Interviewer: The target is a DUF6894 domain-containing protein from an unclassified Methylobacterium: MRFHFDLTDGRTTMSDVKGAEAADLGQAIDQAELVIEELRGAGELLDVDGPWDLLIRDAEGRVLHRMPVVRTD

The starting nanobody, numbered sequentially, is: QVQLQESGGGLVQAGDSLRLSCTTSGSTSSINAMGWFRQAPGEEREFGASINRRDMVSYADSVKGRFTISRDNAKNTVYLQMNSLKAEDTAVYYCAAALRSGFRGLDGADYWGQGTQVTVSS

Folding the sequences together gives this model.
């Protein structure tokens, strides 16, 4: 199944156009955790307005899961 | 410091395409998002498109489906492919970079380019 990982702070949403293949939502969550680690490891800790969340969407655009992208301070 | 250099602007006809480029130099390892803003004469600068390290993208509604943002990490370059240009797309286009994972309006950008003029005649 194809899942998309979007990044949002409640005002702006950055959309994953290509998506990624996973067998089920559980595998998609595992992939989402790797995306969050990548964003944290490359990221700046200066986000001052609300935390970013990662949304897992299916191919129809339905949001199936939401995960926080916490600061790494 | 990060420096941003835009190129690719010009005068075109409605319906034409242009590709803008923005090359980064300096301390680029801390940049998590890059994007394009634009400012028409007498208007406020407005968001156009953005891309982050994970290739997640965002577009303003006015350009969605016509503009495509992309990047080439080997060249430290972000591109804006602008198709089906309209007269209302006439503006100075500014490249911007953010230390955070996305832009939150104009205050979200940490570095700005000098701008490149795009003029679309009808």
């Amino acid at each position: 199944m194809r899942f998309h990982f979007d990044l949002t702070d409640g005002r702006t949403t950055m959309s994953d156009v290509k998506g990624a293949e996973a067998a089920d939502l559980g595998q998609a969550i595992d992939q989402a955790e790797l995306v969050i680690e990548e964003l944290r490891g490359a990221g700046e800790l200066l986000d001052v307005d609300g935390p970013w969340d990662l949304l897992i969407r299916d191919a129809e655009g339905r949001v199936l899961h939401r995960m926080p992208v916490v600061r790494t301070d | 410091q990060v420096q941003l250099q835009e190129s690719g602007g010009g005068l075109v006809q409605a319906g034409d395409s242009l590709r803008l480029s923005c090359t980064t130099s300096g301390s680029t390892s801390s940049i998590n998002a890059m994007g394009w803003f634009r400012q028409a004469p007498g208007e406020e600068r407005e968001f156009g498109a953005s891309i982050n390290r994970r290739d997640m993208v965002s577009y303003a509604d006015s350009v969605k489906g016509r503009f495509t943002i992309s990047r080439d990490n080997a060249k430290n370059t972000v591109y804006l492919q602008m198709n089906s240009l309209k007269a209302e797309d006439t503006a100075v286009y500014y490249c911007a970079a953010a230390l955070r994972s996305g832009f939150r309006g104009l205050d979200g950008a940490d570095y700005w380019g000098q701008g490149t003029q795009v003029t679309v005649s009808s």

Designer: All structures and binding outcomes here are computational predictions, and none has been measured.

Interviewer: What happens with arginine 53 to leucine and valine 57 to serine, in the binder's CDR2?

Designer: The mutant ranks lower than the starting design. Originally, Arg53 rests against target Ala42, and Val57 forms a backbone hydrogen bond with target Ser15. The mutant has no reliable pose, so its contacts are unknown.

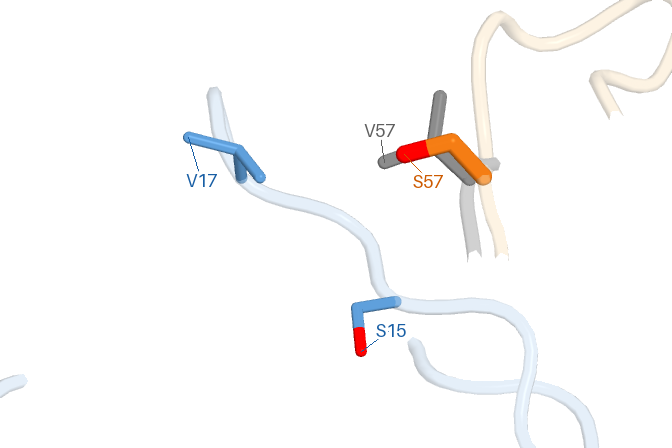
Valine 57 to serine near target Ser15 and Val17, with the old side chain gray, the new one orange and target residues blue. In every panel, a dashed line is a polar contact in that particular model; the text follows the consensus of the predictions, so the two can differ.

Interviewer: And asparagine 32 to tyrosine in CDR1, with leucine 99 to phenylalanine and phenylalanine 103 to glutamine in CDR3?

Designer: Predicted affinity is lower. Asn32 hydrogen-bonds to the backbone of target Ala42, while the other two only graze the target. Tyrosine may be too bulky there, but the new pose is uncertain.

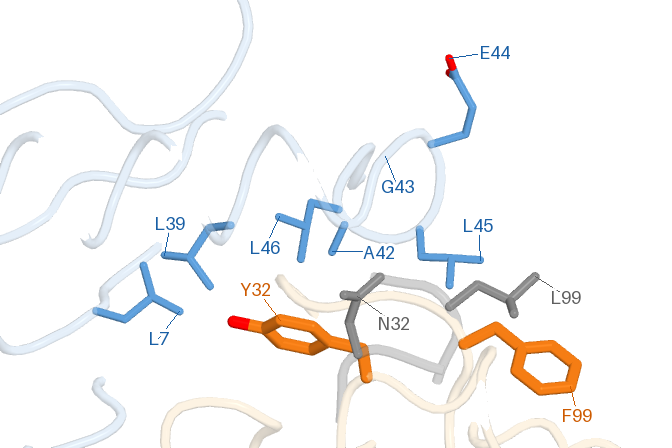
Asparagine 32 to tyrosine and leucine 99 to phenylalanine, near target Ala42, Glu44 and Leu46.

Interviewer: What about leucine 99 to aspartate, arginine 100 to tyrosine and glycine 102 to serine?

Designer: That mutant is inferior by the score and cannot be placed confidently. All three original residues make only marginal contact. Together the substitutions make CDR3 more negative, perhaps unfavorable near target Glu44 and Asp47.

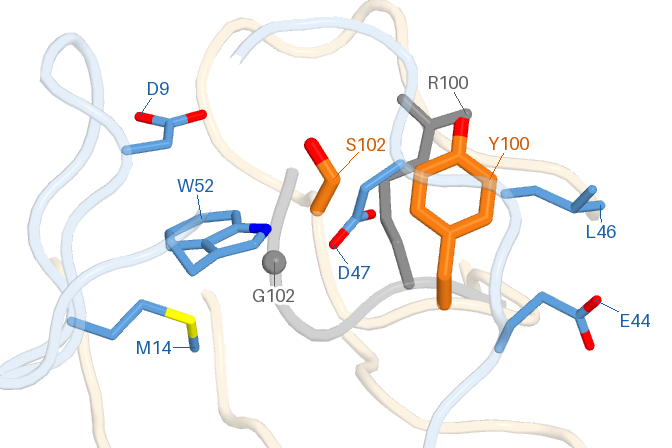
Arginine 100 to tyrosine and glycine 102 to serine, laid onto the earlier pose near target Glu44, Asp47 and Trp52.

Interviewer: Asparagine 52 to methionine, with phenylalanine 103 to serine?

Designer: It is predicted to bind more weakly. Asn52 lies against target Met14, and Phe103 brushes target Thr12. Without a dependable new pose, I can't tell which substitution matters.

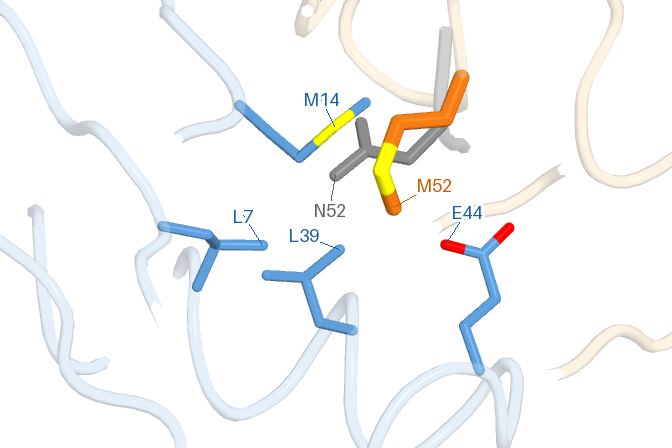
Asparagine 52 to methionine near target Met14, Leu39 and Glu44.

Interviewer: How about arginine 54 to histidine and arginine 104 to asparagine?

Designer: This ranks lower, with no clear pose. Arg54 forms a salt bridge with target Glu38, and Arg104 with target Asp9. Removing both positive charges plausibly hurts against this acidic surface.

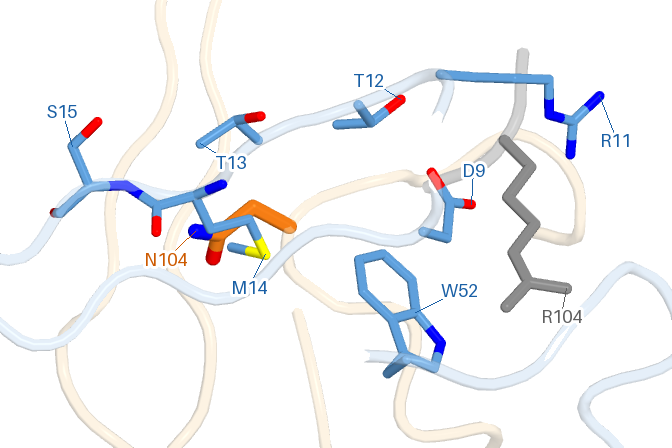
Arginine 104 to asparagine, laid onto the earlier pose near target Asp9, Arg11 and Trp52.

Interviewer: What does serine 58 to isoleucine do?

Designer: Predicted affinity is higher, and this becomes the working design. Serine's hydrogen bond to the backbone of target Thr13 gives way to isoleucine packing against target Thr12 and Met14, suggesting this strand suits a nonpolar partner. The binder also shifts: Asn32 gains a hydrogen bond to target Glu44, while Arg54 loses its salt bridge.

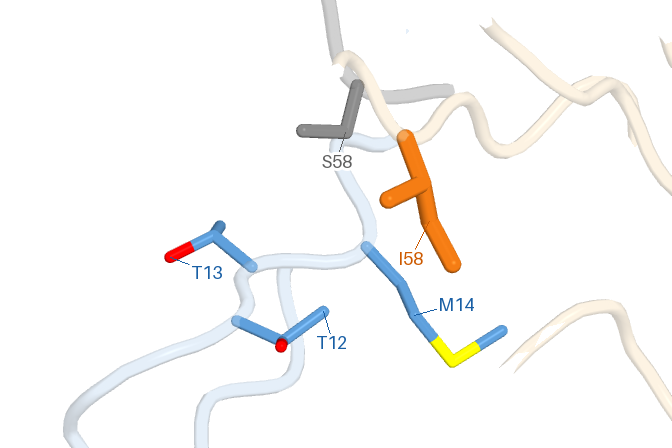
Serine 58 to isoleucine beside target Thr12, Thr13 and Met14.

Interviewer: On that background, methionine 56 to tyrosine, phenylalanine 103 to arginine and glycine 105 to tryptophan?

Designer: The mutant is superior by the score, and all three carry forward. Tyr56 keeps methionine's contacts with target Met14, Asp16 and Leu39, adds Leu7 and Ser15, and hydrogen-bonds to the target's Phe5 backbone. Arg103 forms a salt bridge with target Asp9, where phenylalanine had no stable contact. Position 105 has no lasting contact either way. Elsewhere, Arg54 regains its bridge and Asn52 bonds to target Glu44. This comparison cannot divide the credit.

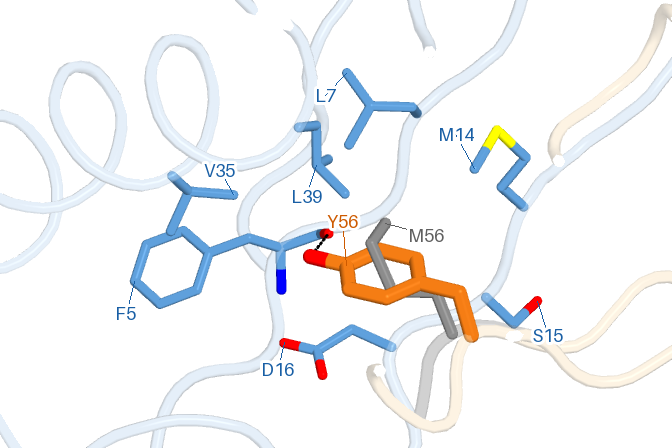
Methionine 56 to tyrosine among target Phe5, Leu7, Met14 and Leu39.

Interviewer: Arginine 100 to glycine, with glycine 102 to serine?

Designer: It ranks higher and becomes the working design. Position 100 makes no consistent contact before or after. Ser102 keeps glycine's backbone hydrogen bond to target Glu44 and adds another through its hydroxyl. That may help, although the same serine appeared in a lower-ranking mutant with different companions.

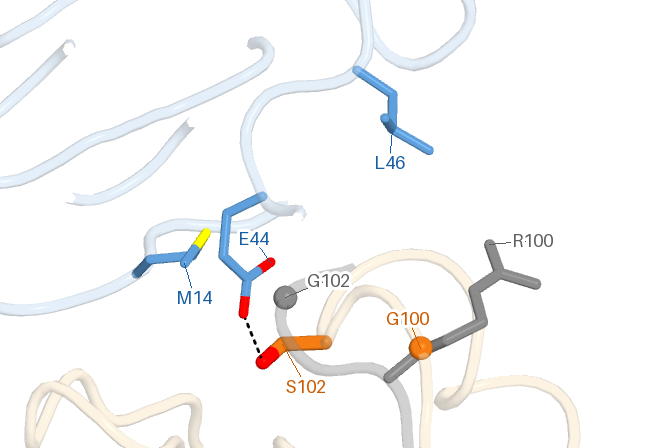
Glycine 102 to serine and arginine 100 to glycine, near target Met14, Glu44 and Leu46.

Interviewer: What if we take arginine 103 to phenylalanine alone?

Designer: Predicted affinity is much lower. Phenylalanine nestles against target Leu7, Thr12, Met14 and Trp52, but cannot replace the salt bridge to target Asp9. The pose moves, and Arg104 loses its bridge to target Asp49. I infer that positive charge is worth more here than nonpolar packing, despite target Arg11 nearby.

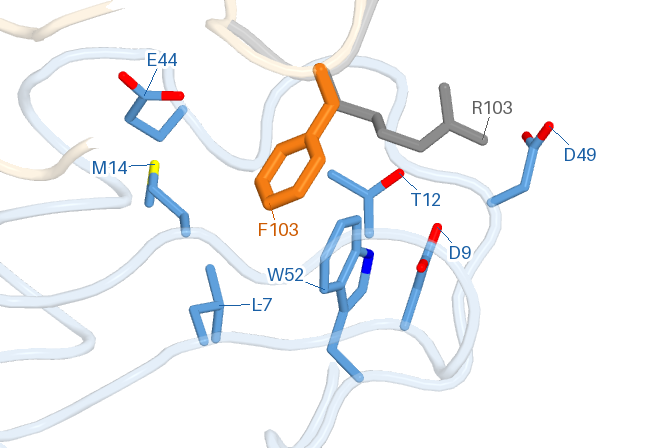
Arginine 103 to phenylalanine near target Asp9, Met14, Asp49 and Trp52.

Interviewer: And methionine 34 to tyrosine in CDR1, with leucine 99 to alanine?

Designer: This is predicted to bind more tightly, so both join the working design. Neither position has a persistent target contact before or after, leaving the gain unexplained.

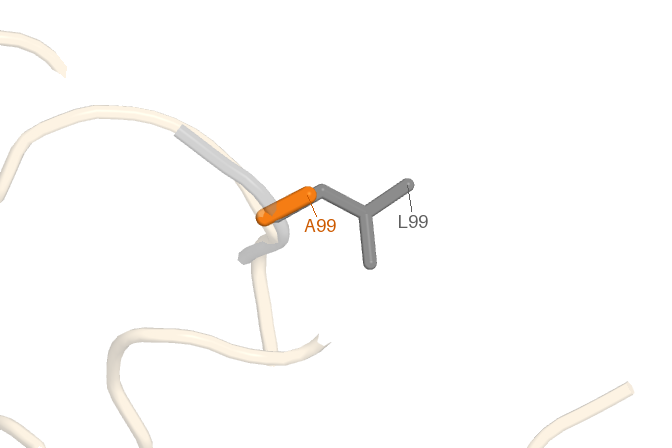
Leucine 99 to alanine, with no target residue close enough to draw.

Interviewer: Tyrosine 56 to alanine, serine 102 to aspartate and arginine 104 to proline?

Designer: That is far inferior by the score, with no trustworthy pose. Alanine lacks tyrosine's broad packing surface, aspartate puts negative charge where serine bonds to target Glu44, and proline cannot bridge to target Asp49. Any of these could contribute.

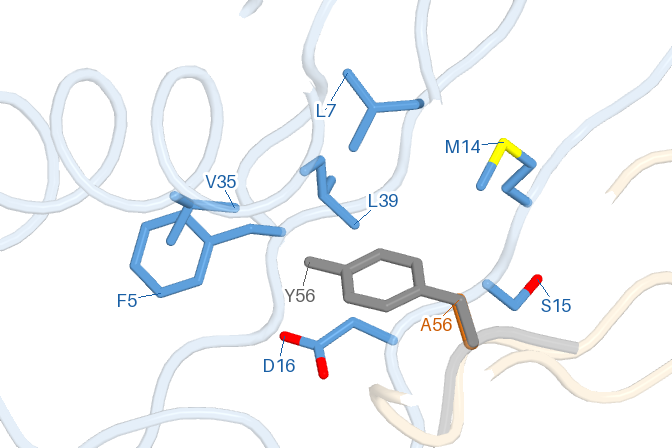
Tyrosine 56 to alanine, laid onto the earlier pose among target Phe5, Leu7, Met14 and Leu39.

Interviewer: What about aspartate 55 to glutamate, tyrosine 56 to aspartate and arginine 104 to serine?

Designer: It ranks far lower, and its pose is unresolved. Asp55 makes a backbone hydrogen bond with target Val17 and a salt bridge with target Lys18. Glutamate keeps that charge, but Asp56 would bring an acid into a largely nonpolar patch beside target Asp16, and Ser104 gives up another bridge.

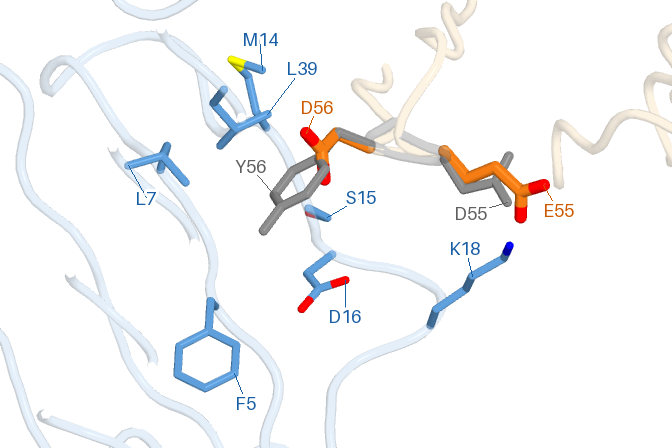
Tyrosine 56 to aspartate and aspartate 55 to glutamate, laid onto the earlier pose near target Met14, Asp16 and Lys18.

Interviewer: Threonine 28 to isoleucine in CDR1, with leucine 106 to lysine in CDR3?

Designer: The mutant is predicted to bind much more weakly. Of the old and new residues, only Leu106 even skims the target, at Thr12. Yet Asn32 and the Ser102 backbone lose their hydrogen bonds to target Glu44, so the effect may be indirect, through loop shape.

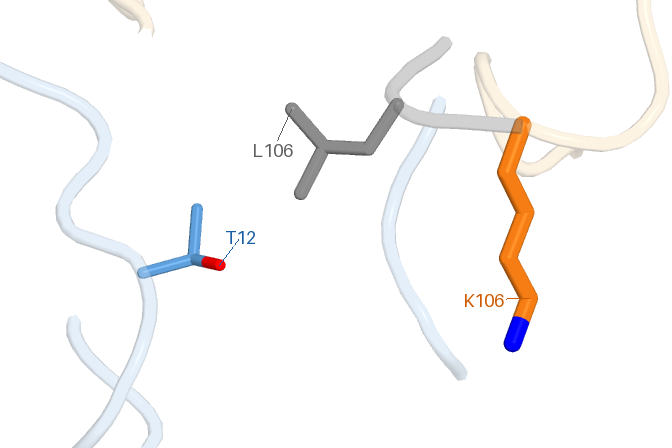
Leucine 106 to lysine near target Thr12.

Interviewer: How does aspartate 55 to threonine fare with serine 101 to tryptophan?

Designer: Much lower in the ranking, and without a convincing pose. Threonine lacks the charge to pair with target Lys18. Ser101 sits just at the edge of target Gly43, Glu44, Leu46 and Asp49, where tryptophan may not fit.

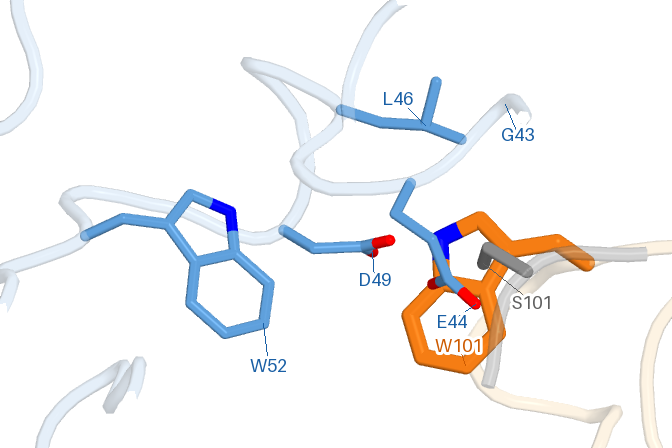
Serine 101 to tryptophan, laid onto the earlier pose near target Glu44, Leu46 and Asp49.

Interviewer: And aspartate 55 to glutamate with serine 101 to isoleucine?

Designer: Predicted affinity is far lower. The binder shifts, and neither new residue holds a contact. The bridges to target Lys18 and Asp9 disappear, along with two hydrogen bonds to target Glu44. Keeping the charge at 55 is not enough here, though either side chain's extra size could be responsible.

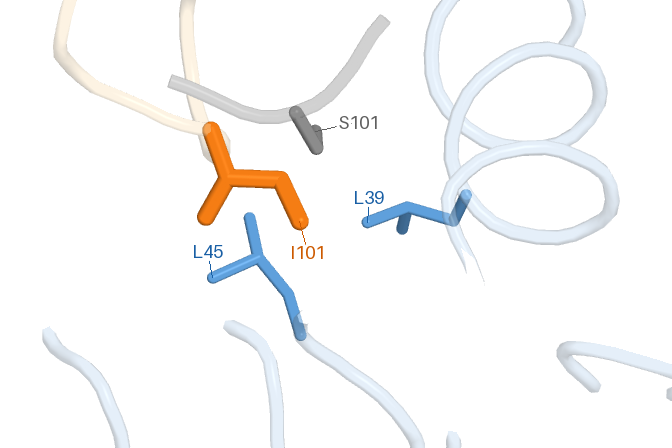
Serine 101 to isoleucine, with the old binder laid onto the new pose, near target Leu39 and Leu45.

Interviewer: Asparagine 32 to arginine, with arginine 104 to tyrosine?

Designer: This is greatly inferior by the score. Arg32 turns a hydrogen bond with target Glu44 into a salt bridge, but Asn52 and the Ser102 backbone lose their bonds to that glutamate. Tyr104 rests on target Thr12 instead of bridging to Asp49. The new contacts apparently don't repay the losses.

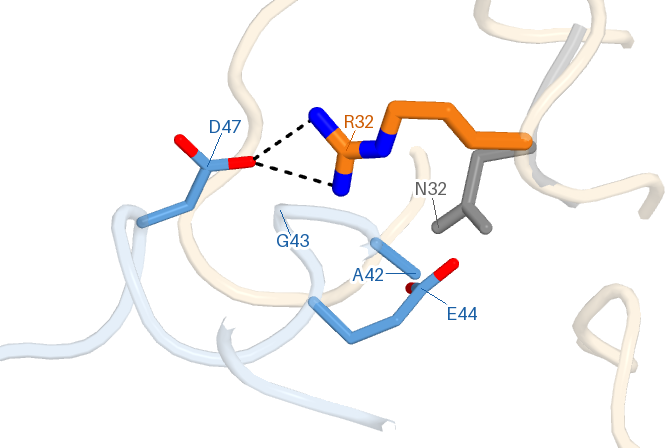
Asparagine 32 to arginine near target Ala42, Glu44 and Asp47.

Interviewer: What of valine 57 to glutamate, arginine 103 to valine and arginine 104 to methionine?

Designer: It ranks much lower and has no well-defined pose. Val57 packs against target Ser15 and Val17, which probably suits glutamate poorly. The other substitutions remove the charges that pair with target Asp9 and Asp49.

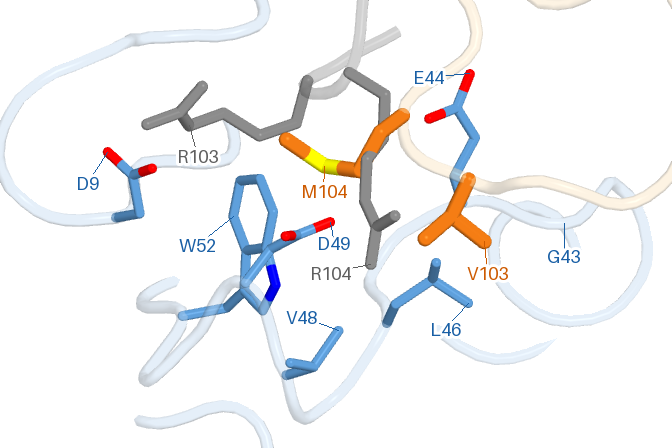
Arginine 103 to valine and arginine 104 to methionine, laid onto the earlier pose near target Asp9, Asp49 and Trp52.

Interviewer: Which design comes out best overall?

Designer: The working design with Tyr34, Tyr56, Ile58, Ala99, Gly100, Ser102, Arg103 and Trp105. It ranks far higher than the start, with a confidently predicted interface: QVQLQESGGGLVQAGDSLRLSCTTSGSTSSINAYGWFRQAPGEEREFGASINRRDYVIYADSVKGRFTISRDNAKNTVYLQMNSLKAEDTAVYYCAAAAGSSRRWLDGADYWGQGTQVTVSS

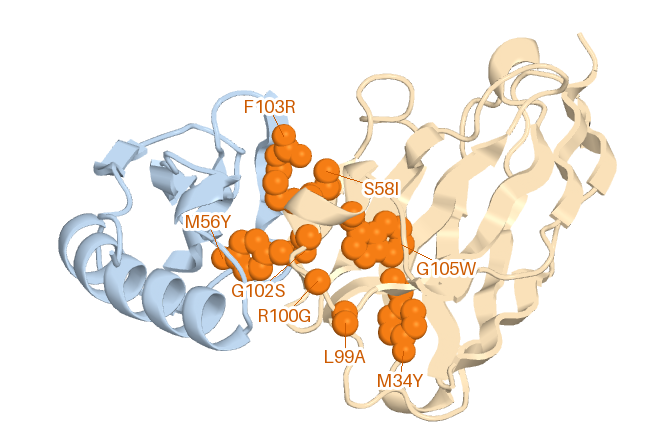
The final complex, with the target pale blue, the binder pale orange and side chains that differ from the start as orange spheres.

Interviewer: So what does this target want from a binder?

Designer: The predictions favor a CDR2 that pairs its backbone with target Ser15 and Val17, with tyrosine at 56 covering the patch around target Phe5, Leu7, Met14 and Leu39, and branched nonpolar residues at 57 and 58. Around that, they favor complementary charges: binder Arg54, Arg103 and Arg104 against target Glu38, Asp9 and Asp49, and binder Asp55 against target Lys18. Small polar residues at binder positions 32, 52 and 102 share target Glu44.

They disfavor removing those charges, placing acids at 56, 57 or 102, and adding bulk at 32 or 101. Only positions 58 and 103 are changed alone, so the remaining preferences are inferred from contacts and combined substitutions.